User: My target is a TnsA endonuclease N-terminal domain-containing protein from Gammaproteobacteria, and my binder is an antibody Fv.

Target: MSGTFKGLTQAQIDRRLKDGRGQGQGSDYKPFIYTRDVSSLGRSHRLPGSKTRRLHHLLSDLELAIFLTLDRSPHVTDIREQFPMRVEDTVRIAEELGLPHGCYKGTPQVLTSDFLVDFEDPQRPSIAIQAKYSTDLQKPEVNER

Starting design: VH: QVQLVQSGAEVKKPGASVKVSCKASGYTFTISLISWVRQAPGQGLEWMGVILNGLYTEYAQKLQGRVTMTTDTSTSTAYMELRSLRSDDTAVYYCARIPSLSNIVWGQGTTVTVSS VL: DIQMTQSPSSLSASVGDRVTITCRASEDIYSILSWYQQKPGKAPKLLIYAADNLKTGVPSRFSGSGSGTDFTLTISSLQPEDFATYYCQQLYGFGTFGQGTKLEIK

Computed backbone of the complex, before any changes:
Amino acid sequence: MSGTFKGLTQAQIDRRLKDGRGQGQGSDYKPFIYTRDVSSLGRSHRLPGSKTRRLHHLLSDLELAIFLTLDRSPHVTDIREQFPMRVEDTVRIAEELGLPHGCYKGTPQVLTSDFLVDFEDPQRPSIAIQAKYSTDLQKPEVNER
Amino acid sequence: QVQLVQSGAEVKKPGASVKVSCKASGYTFTISLISWVRQAPGQGLEWMGVILNGLYTEYAQKLQGRVTMTTDTSTSTAYMELRSLRSDDTAVYYCARIPSLSNIVWGQGTTVTVSS
Amino acid sequence: DIQMTQSPSSLSASVGDRVTITCRASEDIYSILSWYQQKPGKAPKLLIYAADNLKTGVPSRFSGSGSGTDFTLTISSLQPEDFATYYCQQLYGFGTFGQGTKLEIK
């Protein structure tokens, strides 16, 4: 079973958000997508993070490699995987740029950043990291704290 | 299909700096991991550092303070600058793009010779 | 930096032999290790990724195994074109390489 990934209905999106997915920081953060939420599209990994003291949900070997790099950095204080972007914002940005926005049965889908990274220096903004090499420009880069 | 084309060979004196370019053809750097690796004559491969999305860098401890890696997304070009060159910096310098662990694309290499 | 210790540093073998090359990481790198083949004057060529996954187009006589700190590349029946230098690389920040193993065919 390779790559059969279905979108979410509005009710499913609302339930995830109500459950607190995409919220919190450090050990309290809940990713929008857990490893259990996907059909096995490839190798996935669950690892304790040394900085966050929680189990991280990584959906590919490349995400694992990036996570391990970030988790060892003395400058990084938090790593939030599968960070959801606001649907209202991504739809608006897609319209402004003339780009298609992912939909499933009429429901705009939640775009996620593979990682959102915070730094120890409070003047250094947070960065968003996408691990995929792609011609697909559906996910905007987010370079904020 | 992505190809990485690096800038040409350079000859430098000790104490100078070198800046090697690595231009992607076929697609942009907007979502990419770019690694830099060098190989001295007759020696093994030495990892120099990585730049993620043009923003996050990690450098080899040995090179910390002498190396800077940047990107220019408008030209799809990555740069590696090595300062305060020494004769033992003579090497072939490679860039590598890693869209996935299964698909690593290497540049052709740039020979940098440091001699007095 | 995570140190990778590769052994042996050189190896002579005959066509048809089974060859084994090892890498040891100074820290747990899970399975995030790649194996490369490099011939003189050329950029390295990926053989194995994520410890045990054969890159498309690489002959099936190549295989990888291991996790954690100890990893092995095996060539099950050596061919003349396998003369090369082999490297492991841990991919923490796309990081350090082993010292290399020069394989010479008798």

How does the binder sit?

Reply: Its light chain lies along a target helix, touching Leu62, Leu64, Leu68, Thr69 and Arg72. The heavy chain meets Ile66 and Gln130 and sets H:Tyr56 against a hydrophobic patch formed by Leu70, Phe119 and Ile127. All structures and binding outcomes here are computed predictions, not measurements.

H: and L: mark the binder's heavy and light chains, each numbered sequentially, and unprefixed residues are the target's. Each round is compared with the template, the best design so far.

User: The first round changes H:threonine 30 to serine and L:isoleucine 32 to lysine. H:Thr30 has no stable contact, while L:Ile32 rests against Leu64. What does this do to predicted affinity?

Reply: It lowers it, so the starting design remains the template. The variant cannot be placed reliably, which leaves its contacts unknown. A charge beside hydrophobic Leu64 may be unwelcome, but the mutations are not tested separately.

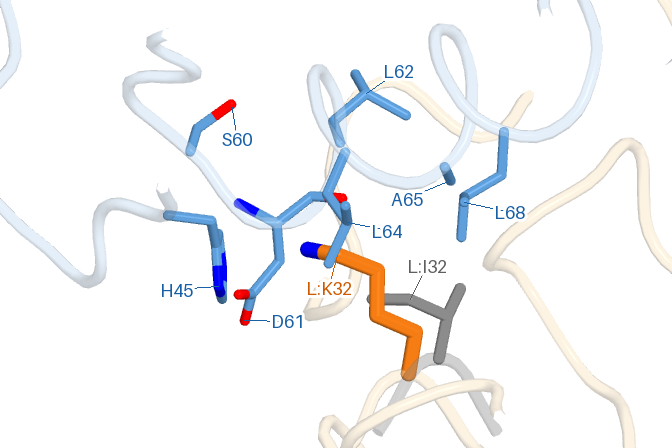
L:isoleucine 32 to lysine, overlaid on the earlier pose, with the old side chain gray, the new one orange, and target residues including Asp61, Leu64 and Ala65 blue. Only one of the repeated predictions is pictured each time, with dashes for its possible hydrogen bonds; a bond that most other predictions lack is treated as absent in the text.

User: L:Leu91 grazes Ala65, and L:Tyr92 lies against Leu68 and Arg72. If we change L:leucine 91 to methionine and L:tyrosine 92 to proline, do we lose affinity?

Reply: No, we are predicted to gain it, and this becomes the template. L:Met91 reaches Leu68, L:Pro92 has no lasting contact, and L:Phe94 picks up Ile66. Together, the mutations may reshape the loop to fit the helix better.

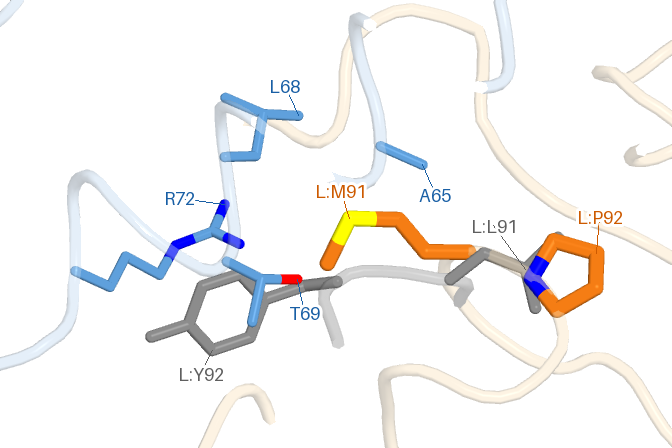
L:leucine 91 to methionine and L:tyrosine 92 to proline near Ala65, Leu68 and Arg72, with the old binder overlaid on the new pose.

User: H:Phe29 brushes Thr135, H:Asn53 meets Ile129, and H:Tyr56 covers its patch and hydrogen-bonds to Ser73. Say we change H:phenylalanine 29 to histidine, H:asparagine 53 to tryptophan and H:tyrosine 56 to leucine. Gain, loss, or no real change?

Reply: A predicted loss. The binder shifts, H:His29 and H:Trp53 find no stable partners, and H:Leu56 only skims the patch. H:Leu55 gains a backbone hydrogen bond to Arg124, but light-chain packing on Ala65 and Ile66 disappears. Leucine may be too small to replace the ring.

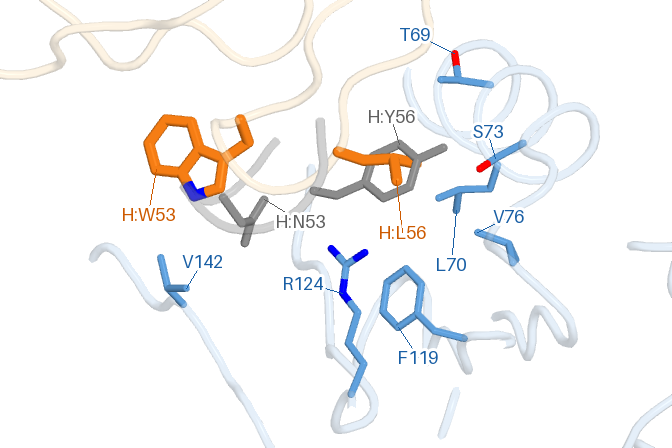
H:tyrosine 56 to leucine and H:asparagine 53 to tryptophan, with Leu70, Ser73 and Phe119.

User: With H:Asn53 still on Ile129 and H:Tyr56 on its patch, does changing H:asparagine 53 to arginine and H:tyrosine 56 to valine do anything to binding at all?

Reply: Yes, it weakens predicted binding. H:Arg53 hydrogen-bonds to the Ala128 backbone, and the H:Leu55 backbone to Arg124. H:Val56 keeps Leu70 and Phe119 but loses Ile127 and Ser73, so the new bonds may not repay the ring's removal.

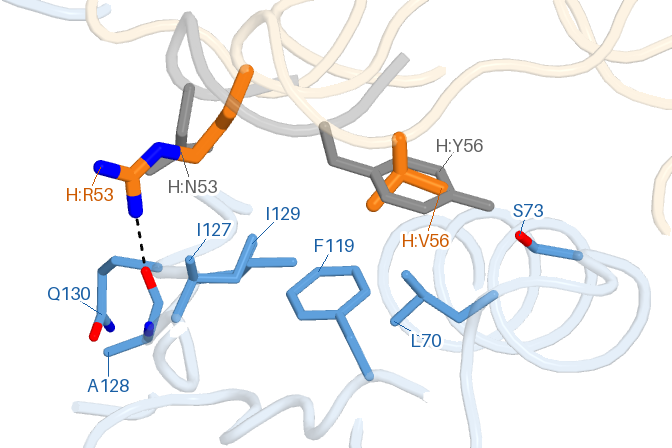
H:tyrosine 56 to valine and H:asparagine 53 to arginine, with Leu70, Phe119 and Ala128.

User: H:Ser32 lightly touches Gln130 and Ala131, and H:Leu55 leans on Ile127. Does changing H:serine 32 to asparagine and H:leucine 55 to arginine disrupt association?

Reply: No, modelled association is about the same, and the template stays. H:Asn32 adds only glancing contacts with Lys132 and Tyr133. H:Arg55 still meets Ile127, its hydrocarbon stem probably standing in for leucine.

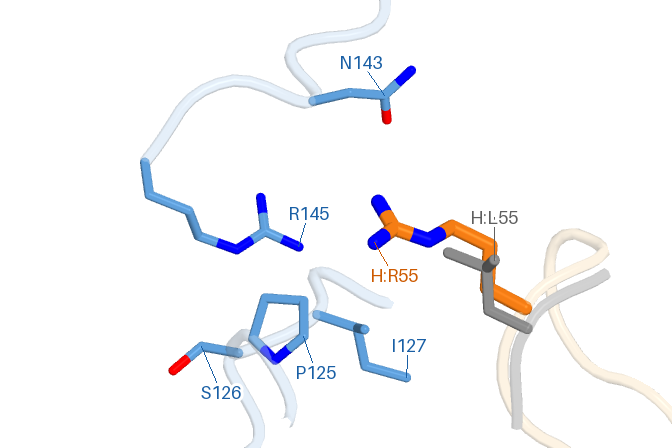
H:leucine 55 to arginine, with Pro125, Ile127 and Arg145.

User: In this template L:Glu27 just reaches Arg72, and L:Ser31 just reaches Arg43. Does changing L:glutamate 27 to tyrosine and L:serine 31 to glutamine push affinity up or down?

Reply: Up, by prediction, and both are carried forward. L:Tyr27 lies against Arg72, while L:Gln31 brushes Arg43, His45, Asp61 and Leu64. A ring suits arginine's flat charged group, and glutamine reaches farther than serine, so either could contribute.

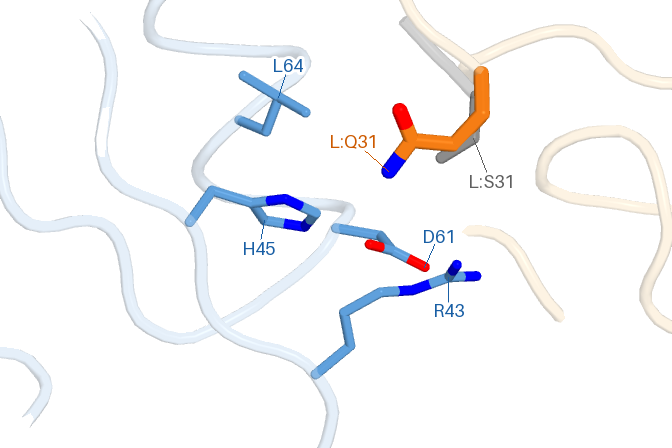
L:serine 31 to glutamine, with Arg43, His45, Asp61 and Leu64.

User: H:Thr28 grazes Pro140, and L:Tyr30 covers Leu47 and Leu68. What does changing H:threonine 28 to arginine and L:tyrosine 30 to asparagine do to affinity?

Reply: It lowers predicted affinity. H:Arg28 skims Tyr133, Thr135 and Gln138, and L:Asn30 trades both leucines for Leu64. H:Glu58 gains Thr69, but L:Pro92, L:Gly93 and L:Phe94 lose helix contacts. The ring may help seat the light chain.

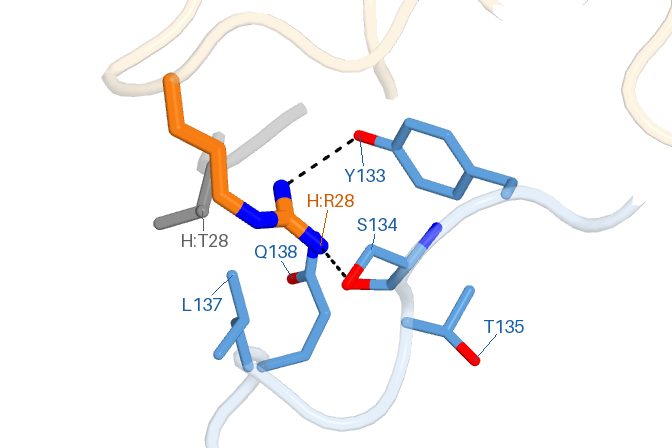
H:threonine 28 to arginine near Tyr133, Thr135 and Gln138, with the old binder overlaid on the new pose.

User: H:Tyr27 has no stable contact, and L:Tyr30 covers those same leucines. If we change H:tyrosine 27 to serine and L:tyrosine 30 to phenylalanine, do we lose affinity?

Reply: No, predicted affinity is kept, and the template is unchanged. H:Ser27 is likewise unengaged, and L:Phe30 holds Leu47 and Leu68. That greasy surface seems to need the ring more than the hydroxyl.

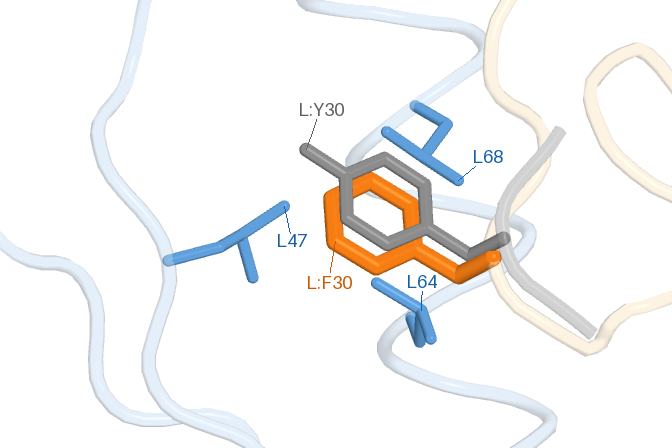
L:tyrosine 30 to phenylalanine, with Leu47, Leu64 and Leu68.

User: H:Glu58 hydrogen-bonds to Ser73, and the L:Gly93 backbone to Thr69. Say we change H:glutamate 58 to asparagine and L:glycine 93 to glutamine. Gain, loss, or no real change?

Reply: A computed loss. Both new residues merely brush Thr69, with L:Gln93 also grazing Arg72. H:Asn53 switches its backbone partner from Gln130 to Ala128, H:Ser32 gains Tyr133, and the L:Pro92 backbone bonds to Thr69. These rearrangements apparently fail to replace the original bonds.

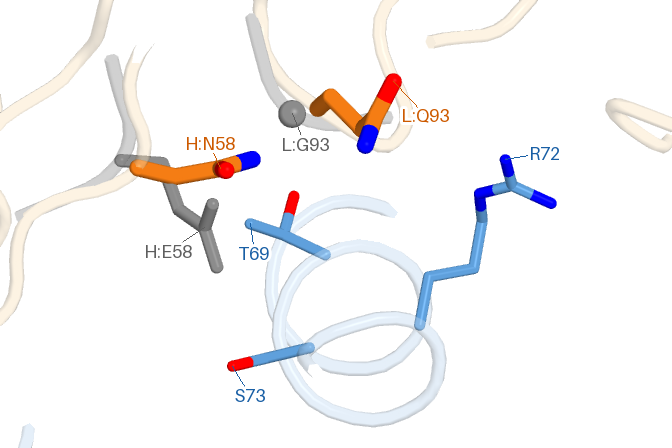
L:glycine 93 to glutamine and H:glutamate 58 to asparagine, with Thr69, Arg72 and Ser73.

User: H:Asn53 touches Ile129 and hydrogen-bonds to the Gln130 backbone, while H:Leu55 meets Ile127. Does changing H:asparagine 53 to serine and H:leucine 55 to arginine do anything at all?

Reply: Yes, it strengthens predicted binding, giving a new template. H:Ser53 and H:Arg55 keep the same partners, so the contacts do not explain the gain. Serine may fit more easily beside the backbone, but it is never tested alone.

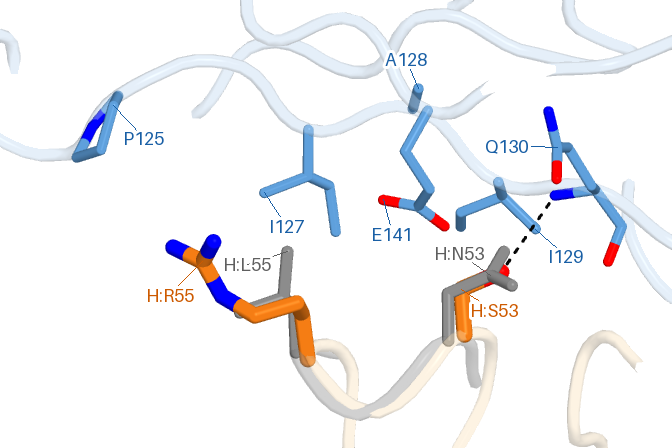
H:asparagine 53 to serine and H:leucine 55 to arginine, with Ile127, Ile129 and Gln130.

User: H:Ser32 now has no stable partner, H:Leu33 meets Ile66, and H:Tyr56 contacts its patch, Ile129 and Ser73. Does changing H:serine 32 to asparagine, H:leucine 33 to proline and H:tyrosine 56 to phenylalanine disrupt association?

Reply: No, modelled association is promoted, and all three join the template. H:Asn32 skims Ala131 through Tyr133, H:Pro33 keeps Ile66, and H:Phe56 nestles among Leu70, Ser73, Val76 and Phe119 without the hydrogen bond. H:Leu52 gains Thr69, H:Arg55 bonds to the Ala128 backbone, and H:Glu58 forms a salt bridge with Arg72. The combination may seat that whole loop better.

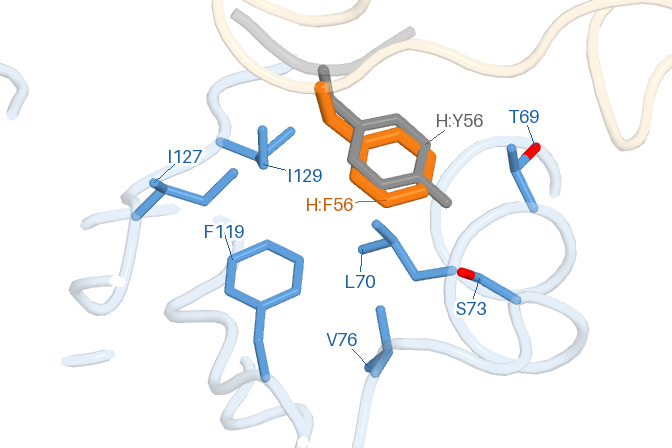
H:tyrosine 56 to phenylalanine, with Leu70, Ser73, Val76 and Phe119.

User: H:Ser53 holds Ile129 and the Gln130 backbone, and H:Glu58 pairs with Arg72. In your view, does changing H:serine 53 to methionine and H:glutamate 58 to tryptophan push affinity up or down?

Reply: Far down, in the prediction. H:Met53 keeps Ile129 and H:Trp58 lies against Arg72 and Ser73, but the hydrogen bond and salt bridge vanish. H:Ile31, H:Leu52 and H:Arg55 also lose contacts. Bulk seems a poor substitute for those polar links.

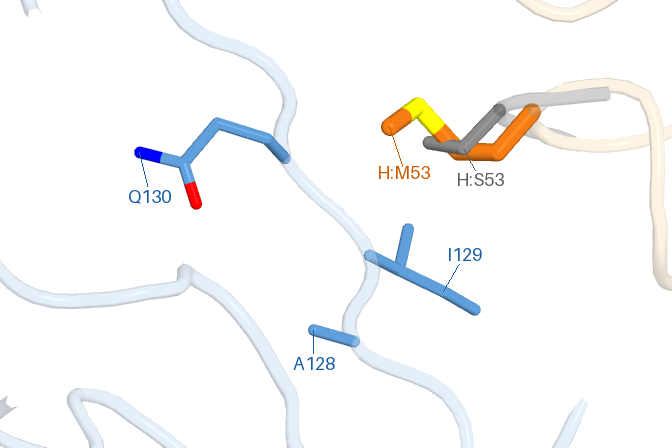
H:serine 53 to methionine, with Ala128, Ile129 and Gln130.

User: L:Pro92 now rests on Leu68, and L:Phe94 on Leu62, Ala65 and Ile66. What does changing L:proline 92 to isoleucine and L:phenylalanine 94 to leucine do to affinity?

Reply: It sharply lowers predicted affinity. L:Ile92 keeps Leu68, but L:Leu94 only grazes Leu62 and Ala65. H:Pro33 loses Ile66, and H:Arg55 and L:Tyr27 lose their hydrogen bonds. Leucine probably cannot span this hydrophobic face, though losing proline's rigidity may matter too.

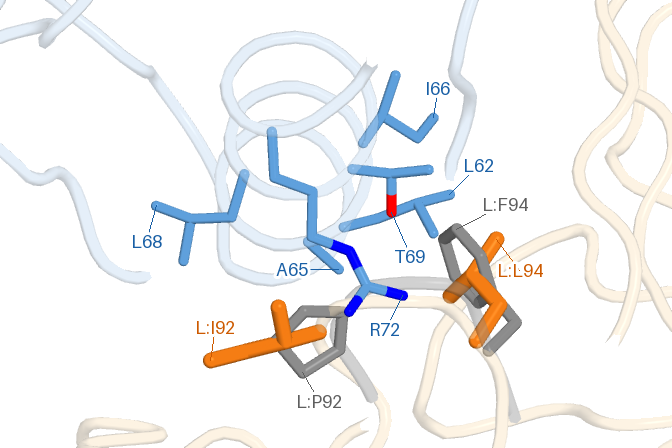
L:proline 92 to isoleucine and L:phenylalanine 94 to leucine, with Leu62, Ala65, Ile66 and Leu68.

User: H:Leu101 sits against Asp61 and Leu62, and L:Phe94 spans that same face. If we change H:leucine 101 to alanine and L:phenylalanine 94 to isoleucine, do we lose affinity?

Reply: Yes, computed affinity falls steeply. H:Ala101 keeps both partners, whereas L:Ile94 merely brushes Thr69. H:Leu52 and L:Met91 pick up Ile66 and Leu62, but H:Pro33 and H:Arg55 again lose contacts. Suspicion returns to the missing ring, although neither round isolates it.

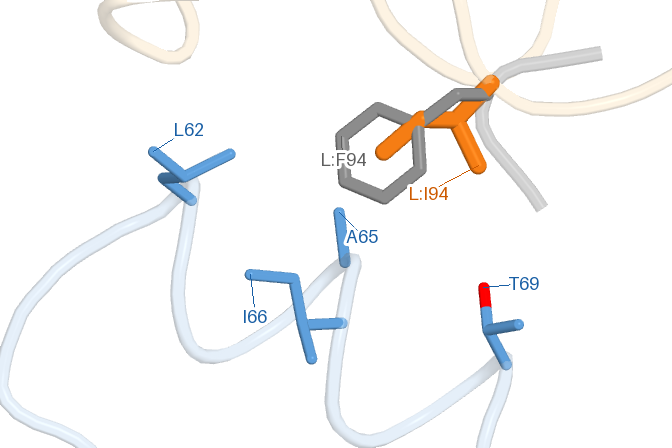
L:phenylalanine 94 to isoleucine, with Leu62, Ala65, Ile66 and Thr69.

User: Say we change H:serine 53 to leucine, where it meets Ile129 and Gln130, and H:leucine 101 to proline, where it meets Asp61 and Leu62. Gain, loss, or no real change?

Reply: A large predicted loss. The binder shifts, with H:Leu53 against Gln130 but lacking the hydrogen bond, and H:Pro101 against Tyr133. Despite some new packing elsewhere, H:Ile31, H:Pro33 and H:Leu52 lose contacts. Crowding by leucine or loop distortion by proline could be responsible.

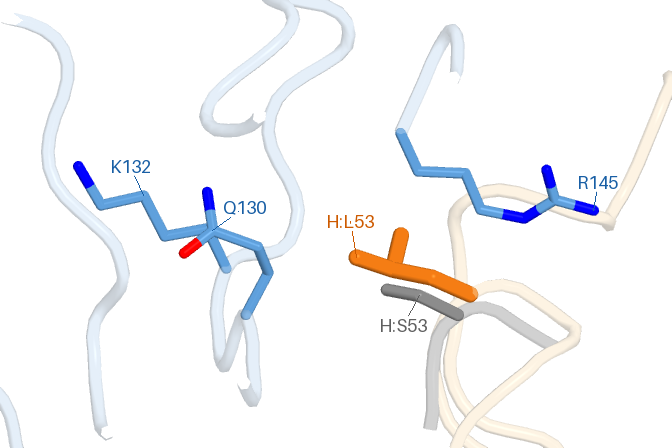
H:serine 53 to leucine near Gln130, Lys132 and Arg145, with the old binder overlaid on the new pose.

User: H:Tyr27 remains unengaged, and H:Ser53 bonds to the Gln130 backbone. Does changing H:tyrosine 27 to phenylalanine and H:serine 53 to threonine do anything at all?

Reply: Yes, it weakens modelled binding. H:Phe27 finds no partner, and H:Thr53 skims Ala128 through Gln130 without the bond. H:Leu52 loses Thr69 and H:Arg55 loses Ala128. Threonine's extra methyl may keep its hydroxyl from lining up.

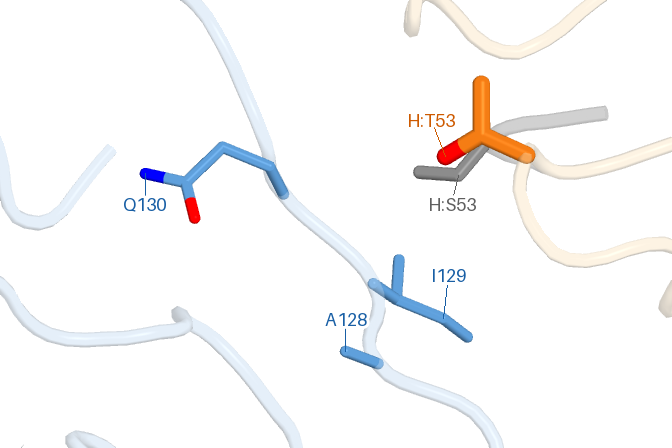
H:serine 53 to threonine, with Ala128, Ile129 and Gln130.

User: H:Arg97 has no stable target contact, and L:Tyr27 now hydrogen-bonds to Arg72. Does changing H:arginine 97 to phenylalanine and L:tyrosine 27 to glutamate disrupt association?

Reply: Yes, predicted association is disrupted. Neither new residue holds the target, despite glutamate's charge complementing Arg72. H:Leu52 loses Thr69, and H:Ser53 and H:Arg55 lose their hydrogen bonds. The missing tyrosine may matter, or H:Arg97 may support the loops indirectly.

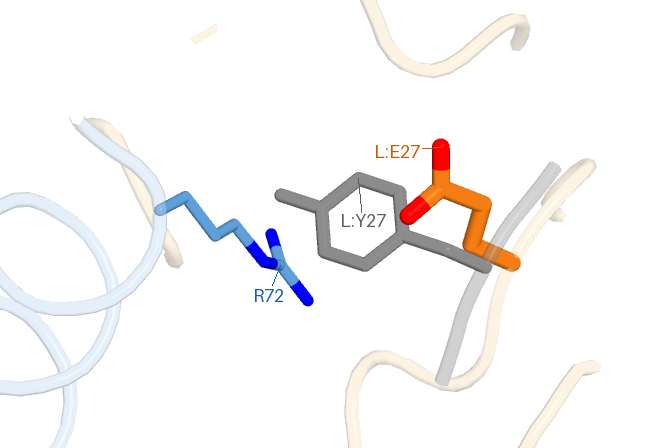
L:tyrosine 27 to glutamate, with Arg72.

User: Which design comes out best, and what does this target want?

Reply: The best is the template from round eleven: VH: QVQLVQSGAEVKKPGASVKVSCKASGYTFTINPISWVRQAPGQGLEWMGVILSGRFTEYAQKLQGRVTMTTDTSTSTAYMELRSLRSDDTAVYYCARIPSLSNIVWGQGTTVTVSS VL: DIQMTQSPSSLSASVGDRVTITCRASYDIYQILSWYQQKPGKAPKLLIYAADNLKTGVPSRFSGSGSGTDFTLTISSLQPEDFATYYCQQMPGFGTFGQGTKLEIK

It carries H:Asn32, H:Pro33, H:Ser53, H:Arg55, H:Phe56, L:Tyr27, L:Gln31, L:Met91 and L:Pro92. It is predicted to bind far better than the start, with a confidently modelled interface.

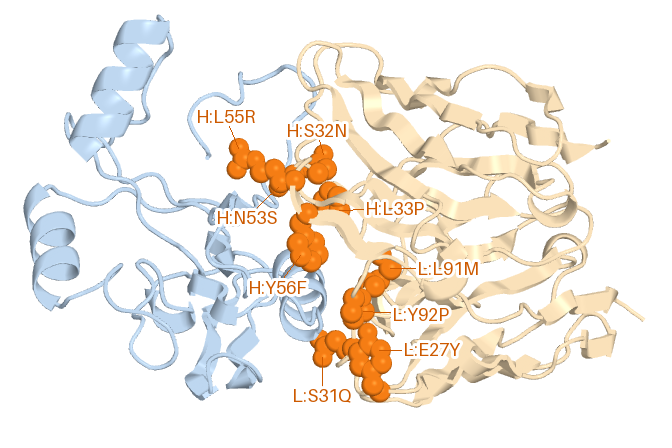
The final complex, with the target pale blue, the binder pale orange, and side chains that differ from the start as orange spheres.

Because mutations come in groups, individual preferences are inferences. The predictions favor aromatic rings on three hydrophobic surfaces: H:Phe56 against Leu70, Val76 and Phe119; L:Phe94 across Leu62, Ala65 and Ile66; and tyrosine or phenylalanine at L:30, near Leu47 and Leu68.

Around these, they favor well-placed polar links: small H:Ser53 and long H:Arg55 to the target's backbone at Gln130 and Ala128, H:Glu58 and L:Tyr27 to Arg72, and the L:Gly93 backbone to Thr69. Prolines fit at H:33 and L:92, beside the helix.

They argue against replacing those rings with smaller side chains, putting bulky or branched residues at H:53, and giving up the polar links to Thr69 and Arg72.